Mutating a nanobody against the thioesterase YigI

The target is the medium/long-chain acyl-CoA thioesterase YigI from Bacillales.

Target sequence: MNKTVLNEKFSKAIETCASEYENYFLAKLFDLEFHYTDETCTVEFEVEDFMHNPRQFLHGGVIAFVLDVSMGHLCKRIIGDAVTVEMKIQYFKGVQAGKLSCEAQFLKKGRTISFLESRVKDCDGNLIAMATGTFAKV

Starting nanobody, numbered sequentially along the chain: QVQLVEYGGGSVQAGGYLRLSCVASGSTSSIFLMGWYRQAPGKERELVASIFRFGSTHYADSVKGRFTISRDNAKNTVYLQMNSLKPEDTAVYYCAATLIFDDTPHYWGQGTQVTVSS

Predicted structure:
């Protein structure tokens, strides 16, 4: 782990974060990039050493965070504020480095409860993980 | 379904250059990742370069600094600019596309031969 790089990222996240979508501290710390279409939310990020588990693979918790973010941000864009009720994740392949892209879509858009899915793939097109999620409007 | 057609292969001398293009048709708005792979005789197909829907790129170490992947969304076309070519770059080059919510791992083109002579 490069502590100098991490301290710089931490400081930049403190200086640039705000209490708002896309700009909250963890989004800035992980340097998440957000892209939207009318139907999807895509979150891109680079895997870095501070995101690793003890076996030097991208931590399953970071993958879970990005999956949840992609689905929640899509909800915000399309149906307004929503909270995660539940999420189920399948992990298919470990990743140590490189750019990942995570994309969410609606499976069913209800008045109060919506169901989404999200998938993470690497630059070779390998499926890293996927989730389904249930979200409730607030 | 996505169909891919590669263009621009051929023979060049070492140190030369080529530009490959890949024209996509069909459900192109669903493409999340496009890439170039190559396969030399008796070797496995390997990733050369890829480009995500929103522009982020990746390169194999063996081509980094020499090859550039780019795209033209208006023409649904992805390019591979290959500079400073080496005999080791000789292979069949394949265009590939990946859709995020499709179980098909890759949609493949038919391939185009690149031959680099000493």
């Amino acid at each position: 782990m490069n502590k100098t790089v991490l301290n710089e990222k931490f400081s930049k996240a403190i200086e640039t974060c705000a209490s708002e979508y896309e700009n909250y501290f963890l989004a800035k710390l992980f340097d998440l990039e957000f892209h939207y279409t009318d139907e999807t939310c895509t979150v891109e990020f680079e895997v870095e050493d501070f995101m690793h588990n003890p076996r030097q693979f991208l931590h399953g918790g970071v993958i879970a965070f990005v999956l949840d973010v992609s689905m929640g941000h899509l909800c915000k864009r399309i149906i307004g504020d929503a909270v995660t009720v539940e999420m189920k994740i399948q992990y298919f392949k470990g990743v140590q480095a490189g750019k990942l892209s995570c994309e969410a879509q609606f499976l069913k858009k209800g008045r109060t409860i919506s169901f989404l899915e999200s998938r993470v793939k690497d630059c070779d097109g390998n499926l890293i993980a996927m989730a389904t999620g249930t979200f409730a409007k607030v | 379904q996505v169909q891919l057609v590669e263009y621009g292969g051929g023979s060049v001398q070492a140190g030369g250059y080529l530009r490959l293009s890949c024209v996509a048709s069909g459900s192109t708005s669903s493409i999340f990742l496009m890439g170039w792979y190559r396969q030399a005789p008796g070797k496995e197909r390997e990733l050369v370069a890829s480009i995500f829907r929103f522009g982020s790129t990746h390169y194999a170490d063996s081509v980094k600094g020499r090859f550039t992947i780019s795209r033209d969304n208006a023409k649904n076309t992805v390019y591979l600019q290959m500079n400073s070519l080496k005999p080791e770059d000789t292979a069949v080059y394949y265009c590939a596309a990946t859709l995020i919510f499709d179980d098909t791992p890759h949609y493949w083109g038919q391939g185009t031969q690149v031959t680099v002579s000493s």

Every structure and binding effect here is a prediction model's educated guess, and none has been measured.

Trial 1, F32A+F54R+I100L, makes the nanobody much less likely to bind, by the model. In the starting design, Phe32 in CDR1 rests on the target's Ser101 and Lys121, Phe54 in CDR2 on its His35 and Thr42, and Ile100 in CDR3 on its Glu103, Arg119 and Lys121. The variant has no reliable docked position. Losing aromatic surface may matter, but the mutations cannot be judged separately. The starting design remains the incumbent, the best so far.

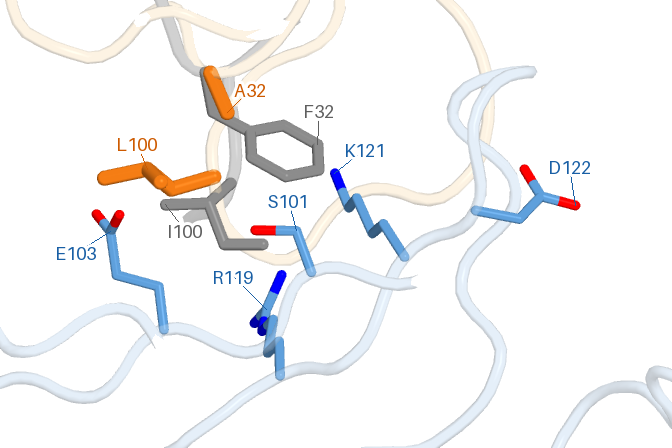
I100L and F32A overlaid on the earlier pose near target Ser101, Glu103, Arg119 and Lys121, with old side chains gray, new ones orange and target residues blue. These views use one predicted model apiece and draw its polar contacts as dashes; the description keeps to bonds found in a majority of the models.

Trial 2 tests T98N, and computed binding drops sharply. Thr98 in CDR3 only grazes the target's Lys121 and Gly125, yet with asparagine the model cannot place the nanobody with confidence. Such faint contacts do not explain the loss, and the mutation is set aside.

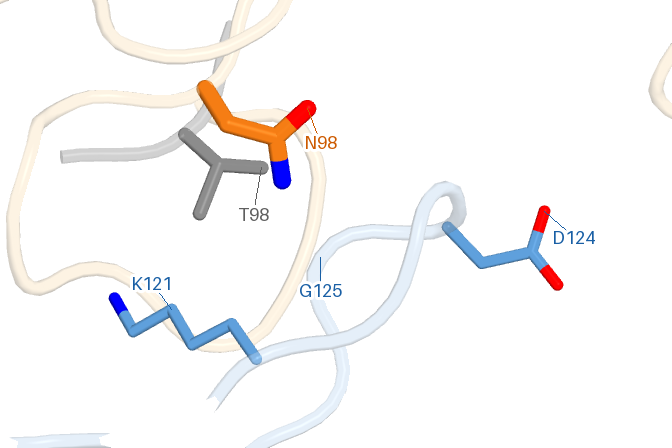
T98N beside target Lys121, Asp124 and Gly125.

In trial 3, F32K+I100L+F101L is computed to be strongly unfavorable. Besides changing the binder's Phe32 and Ile100, it removes the ring of Phe101, which lies across the target's Glu103, Gln105, Glu117 and Arg119. No dependable complex emerges. Leucine may cover that patch poorly, and the new lysine may repel the target's Lys121, though neither idea is tested alone. The incumbent stays.

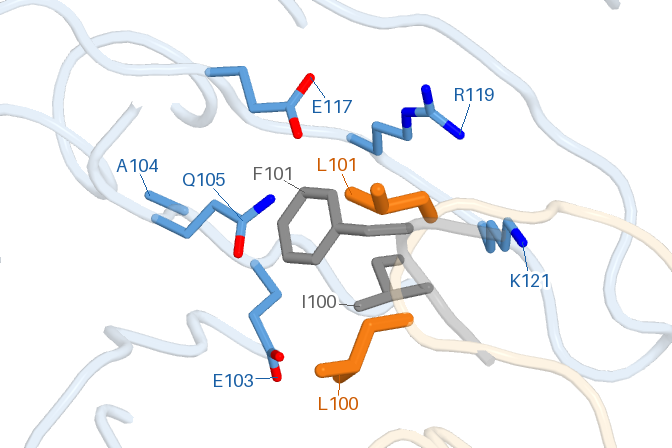
F101L and I100L overlaid on the earlier pose near target Glu103, Gln105, Glu117, Arg119 and Lys121.

Trial 4, D102S, leaves predicted binding about the same. Aspartate and serine at this CDR3 position both just brush the target's Arg119 and Lys121, while the binder's Ile100 loses contact with Arg119. Despite the positive neighbors, this negative charge seems to contribute little. Asp102 is retained.

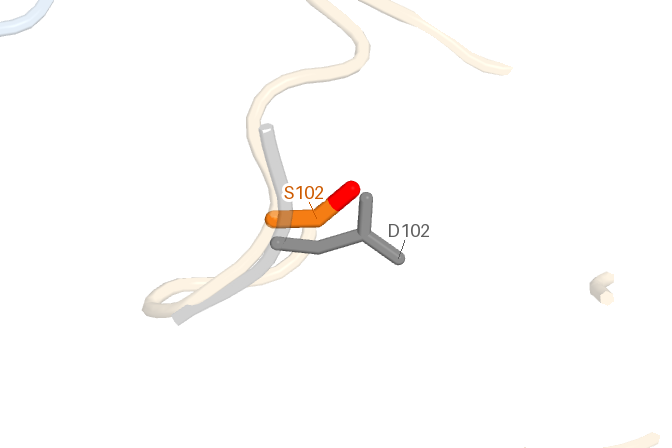
D102S, with no target residue close enough to be drawn.

With H106N, trial 5 is predicted to bind far more weakly. His106 in CDR3 hydrogen-bonds to the backbone of Asp124 in a target loop, and the variant lacks a trustworthy pose. Asparagine can also donate hydrogen bonds, so histidine's reach or shape may be what counts. His106 stays.

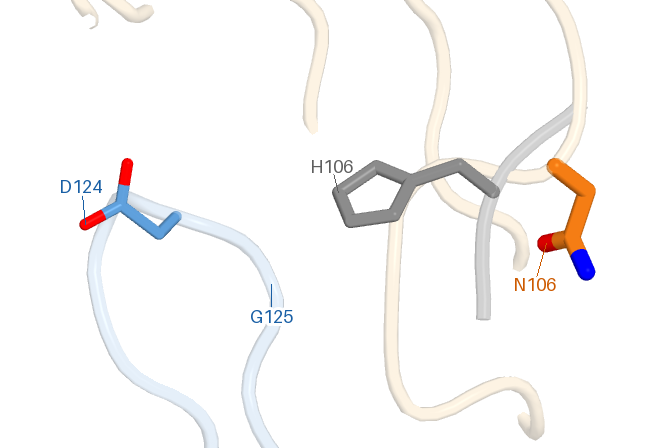
H106N beside target Asp124 and Gly125.

Trial 6 combines F54H+H58V+I100Y, and the predicted effect is strongly negative. His58 in CDR2 had leaned against the target's Cys123. Valine shortens that side chain, while binder position 54 becomes more polar and position 100 much bulkier. The model settles on no clear arrangement, so the responsible mutation is unknown, and none is kept.

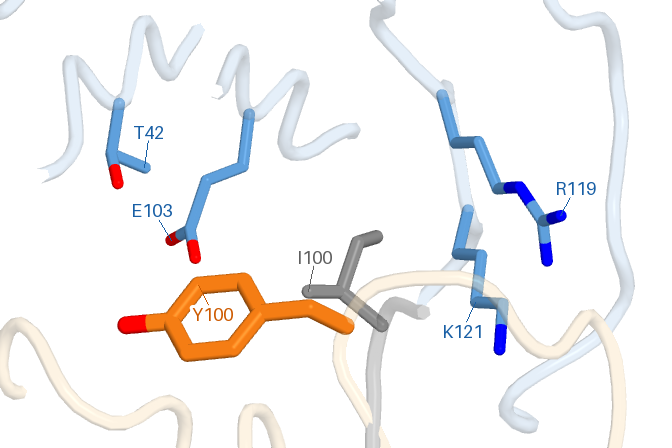
I100Y overlaid on the earlier pose near target Thr42, Glu103, Arg119 and Lys121.

For trial 7, F32W+R53H+F54Q, computed binding falls a long way. The set enlarges the binder's ring at 32, removes the one at 54, and replaces Arg53 in CDR2, which forms a salt bridge with the target's Glu103. Histidine is shorter and mostly neutral, making it a doubtful substitute, but with the docking uncertain any of these changes could be at fault. The incumbent holds.

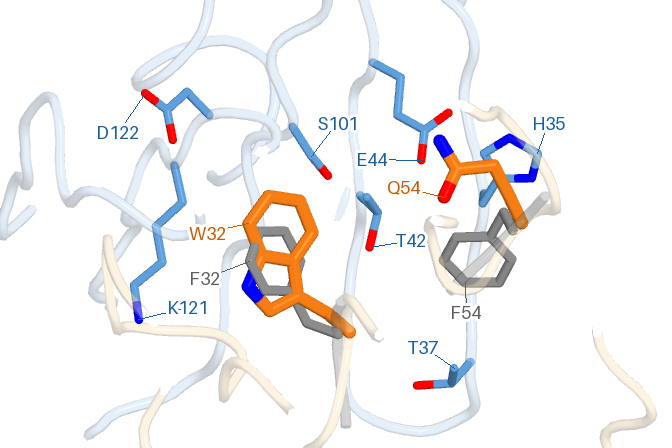
F54Q and F32W overlaid on the earlier pose near target His35, Thr42, Glu44, Ser101 and Lys121.

Trial 8 makes R53N alone, and the design is far less likely to bind, by the model. Short, neutral asparagine cannot form a salt bridge with the target's Glu103, and the complex is no longer reliably placed. This single change suggests that arginine's charge and reach help anchor the nanobody. Arg53 is kept.

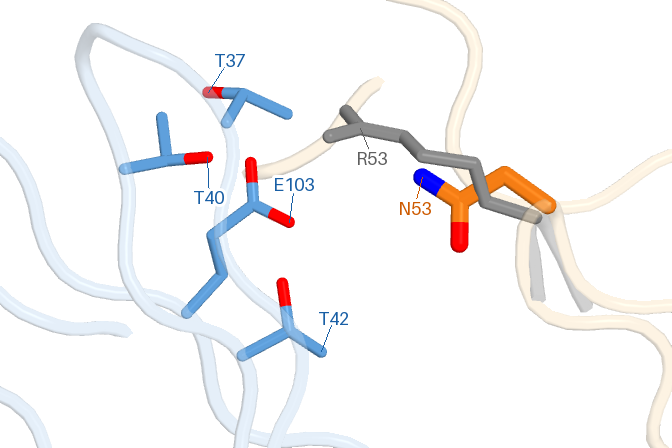
R53N overlaid on the earlier pose near target Thr37, Thr40, Thr42 and Glu103.

In trial 9, I100M is predicted to bind much more tightly. Methionine keeps isoleucine's packing against the target's Glu103, Arg119 and Lys121, extends to its Ser101, and adds a backbone hydrogen bond to Lys121. Elsewhere, the binder's Ser56 loses its hydrogen bond to the target's Glu44.

Charged side chains have hydrocarbon stems, so a charged patch can still welcome a nonpolar partner. Flexible, unbranched methionine probably settles among those stems and lets its backbone approach the target strand. Branched leucine and bulky tyrosine might not, though both appeared only with other mutations. The I100M design becomes the incumbent.

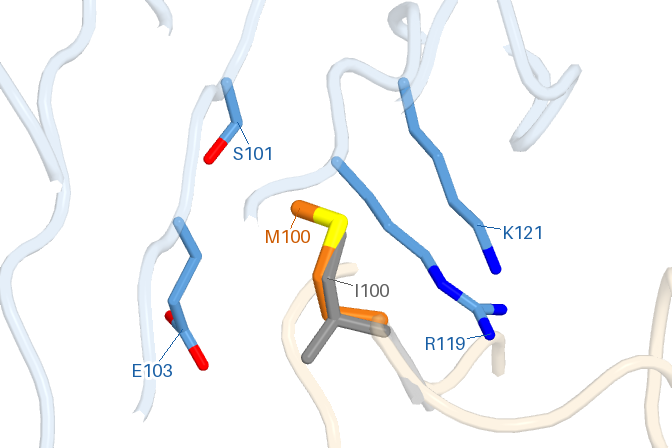
I100M among target Ser101, Glu103, Arg119 and Lys121.

Trial 10 adds T98N+L99H+P105G, all in CDR3, and computed binding goes up. The incumbent's Thr98 packs against the target's Gly125, whereas asparagine only skims it. His99 preserves Leu99's backbone hydrogen bond to the target's Lys121. Gly105 gives up proline's faint touch on Gly125, and the framework's Tyr37 loses its hydrogen bond to the backbone of the target's Asp124.

These contacts do not account for the gain. A change in the shape or flexibility of CDR3 is possible, but no individual mutation can be credited. T98N was very unfavorable alone in the starting design, so its effect apparently depends on its surroundings. All three mutations join I100M in the new incumbent.

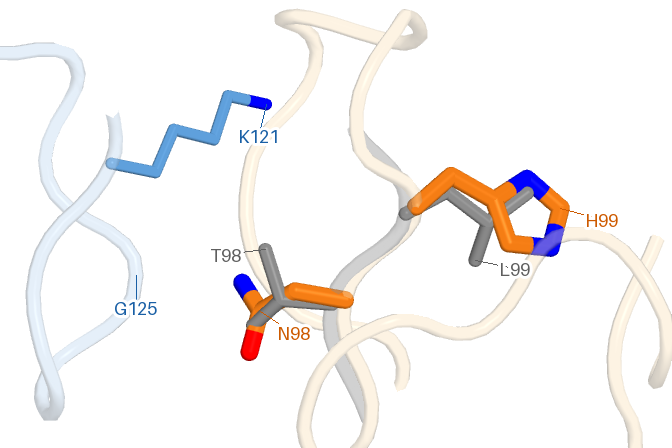
T98N and L99H near target Lys121 and Gly125.

The predicted effect of trial 11, F54G+S56I+H99L, is negative. The binder's Gly54 trades ring packing on the target's His35, Thr42 and Glu44 for a backbone hydrogen bond to Glu44. Ile56 lies against the target's Glu33, Glu44 and Lys99 but lacks serine's hydrogen bond to Lys99. The restored Leu99 keeps the backbone bond to the target's Lys121.

Nearby, the binder's Phe52 and Thr57 gain contacts, while its Leu47 leaves the target's Asp124 and its Asp102 loses a backbone hydrogen bond to Lys121. Gains around CDR2 may come at a cost elsewhere, though the mutations' shares are unknown. The incumbent is unchanged.

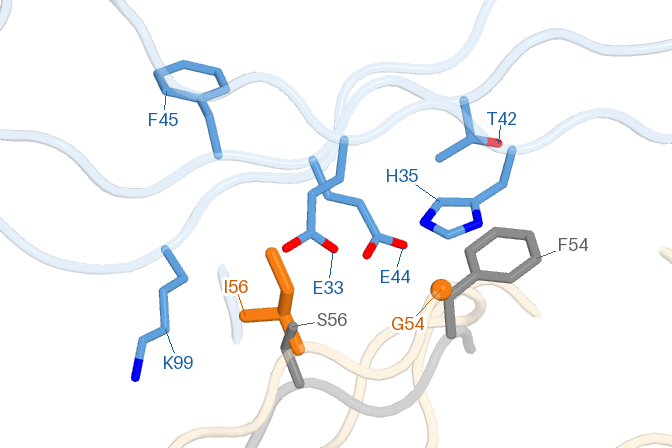
S56I and F54G near target Glu33, His35, Thr42, Glu44 and Lys99.

Trial 12, L33F, is computed to be highly unfavorable. Leu33 in CDR1 sits against the target's Cys123 and Asp124, and phenylalanine reaches Gly125 as well. The binder's Tyr37 regains its bond to the Asp124 backbone and its Phe52 packs more widely, but its Leu47 loses the target's Cys123 and its Phe54 loses Glu44. The larger ring may nudge the target loop out of a snug seat, so touching more need not mean fitting better. Leu33 remains.

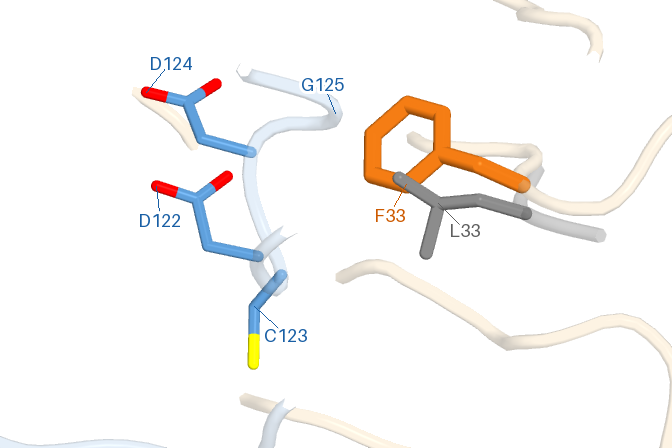
L33F beside target Asp122, Cys123, Asp124 and Gly125.

Trial 13 introduces F52P, and the nanobody is predicted to bind much more weakly. Phe52 in CDR2 spans the target's strand residues Lys99 and Ser101 and its loop residues Asp122 and Cys123. With proline, the model finds no convincing complex. Proline removes that broad surface and restricts the backbone, and either could explain the result. The mutation is dropped.

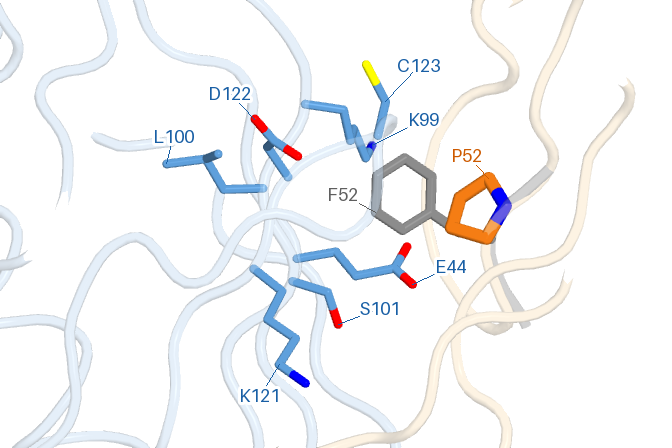
F52P overlaid on the earlier pose near target Lys99, Ser101, Asp122 and Cys123.

Computed binding goes down steeply with R53G in trial 14. The salt bridge to the target's Glu103 disappears, and glycine makes no lasting contact. The binder's Leu47, Phe52 and Phe54 also lose some packing, although its Asn98 gains a hydrogen bond to the target's Lys121. Together with R53N, this suggests that the bridge steadies the wider interface. Arg53 stays.

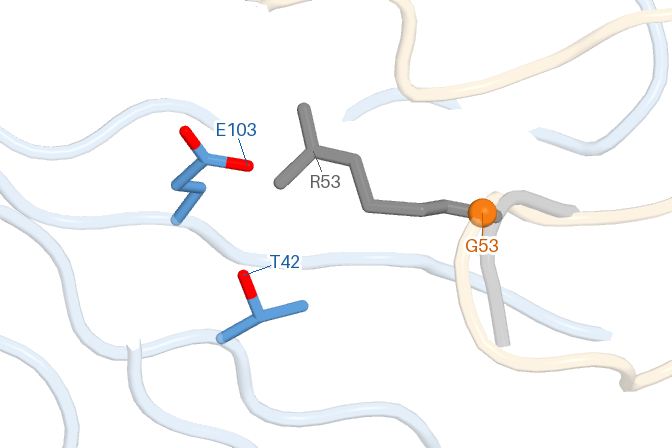
R53G near target Thr42 and Glu103.

In trial 15, F32L+S56I+D103P leaves the design much less likely to bind, by the model, and without a credible pose. The incumbent's Asp103 in CDR3 forms salt bridges with the target's Arg119 and Lys121, which proline cannot do. The binder also gives up the Phe32 ring and the Ser56 hydroxyl. Each is a plausible cost, none is isolated, and the set is discarded.

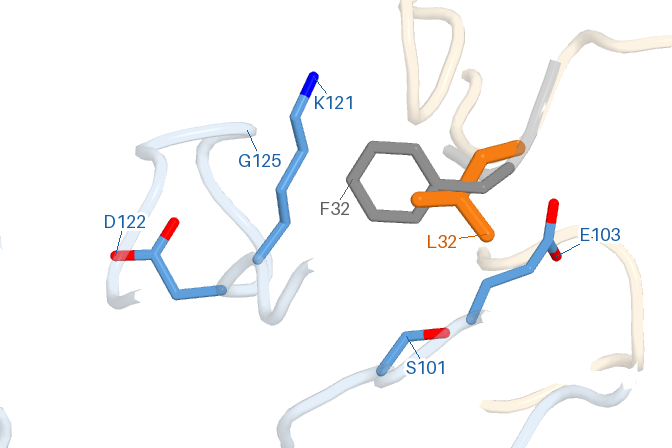
F32L near target Ser101, Glu103, Lys121, Asp122 and Gly125.

Trial 16, F54L, is predicted to weaken binding. The binder's leucine keeps contact with the target's His35 and Glu44, loses Thr42, reaches Glu33 and Phe34, and makes a backbone hydrogen bond to Glu44. Other contacts appear nearby, including a hydrogen bond from the binder's Ser30 to the target's Glu103. However, the binder's Leu33 and Tyr37 lose interactions with the target's Asp124, and its Leu47 loses Cys123. As in trial 11, a shift around CDR2 seems to loosen the hold on the target loop. Phe54 is retained.

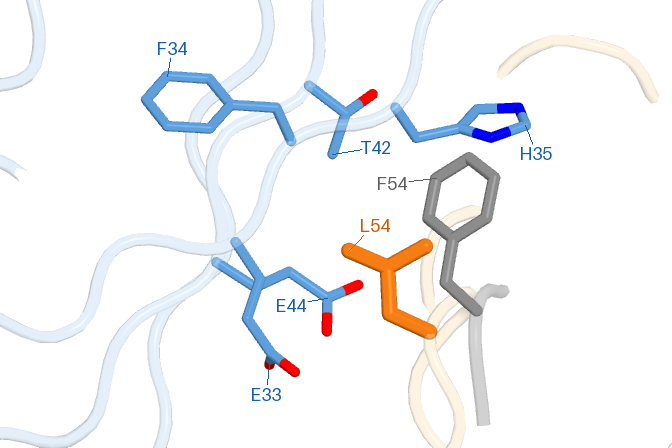
F54L among target Glu33, Phe34, His35, Thr42 and Glu44.

The best design overall comes from trial 10 and carries T98N+L99H+I100M+P105G. It has a confidently modelled interface and is predicted to bind much more tightly than the starting nanobody.

Final sequence: QVQLVEYGGGSVQAGGYLRLSCVASGSTSSIFLMGWYRQAPGKERELVASIFRFGSTHYADSVKGRFTISRDNAKNTVYLQMNSLKPEDTAVYYCAANHMFDDTGHYWGQGTQVTVSS

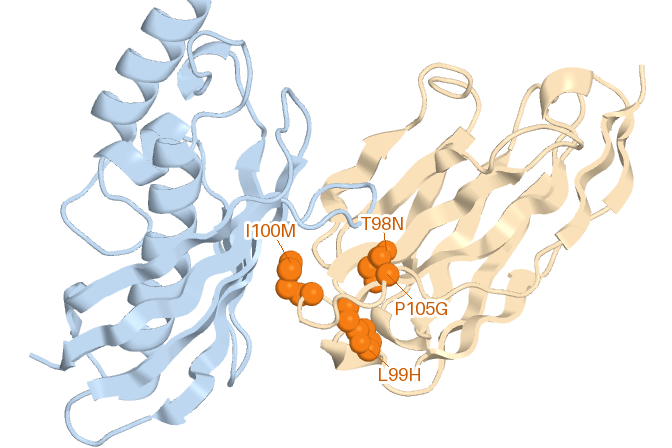
The final complex, with the target pale blue, the binder pale orange and the side chains that differ from the start as orange spheres.

Against this target, the predictions favor a binder that covers the strand surface while holding the loop at Cys123 and Asp124. On the strands, they favor flexible, nonpolar Met100, the clearest single gain, and a long, positive Arg53 facing the target's Glu103. The binder's Phe52 and Phe54 supply flat packing surfaces. Its Phe32 and Phe101 do likewise, and its Asp103 pairs with the target's Arg119 and Lys121, though these three were only changed in combinations. The backbone of binder residues 99, 100 and 102 hydrogen-bonds to the target's Lys121.

At the loop, the predictions favor moderately sized Leu33 and hydrogen-bonding His106, supported by the binder's Tyr37, Leu47, Ser50 and His58. They disfavor enlarging binder residue 33, removing the charge at 53, replacing the rings at 52 and 54, and shortening 106. New contacts that come at the expense of the hold on the target's loop tend to accompany weaker predicted binding.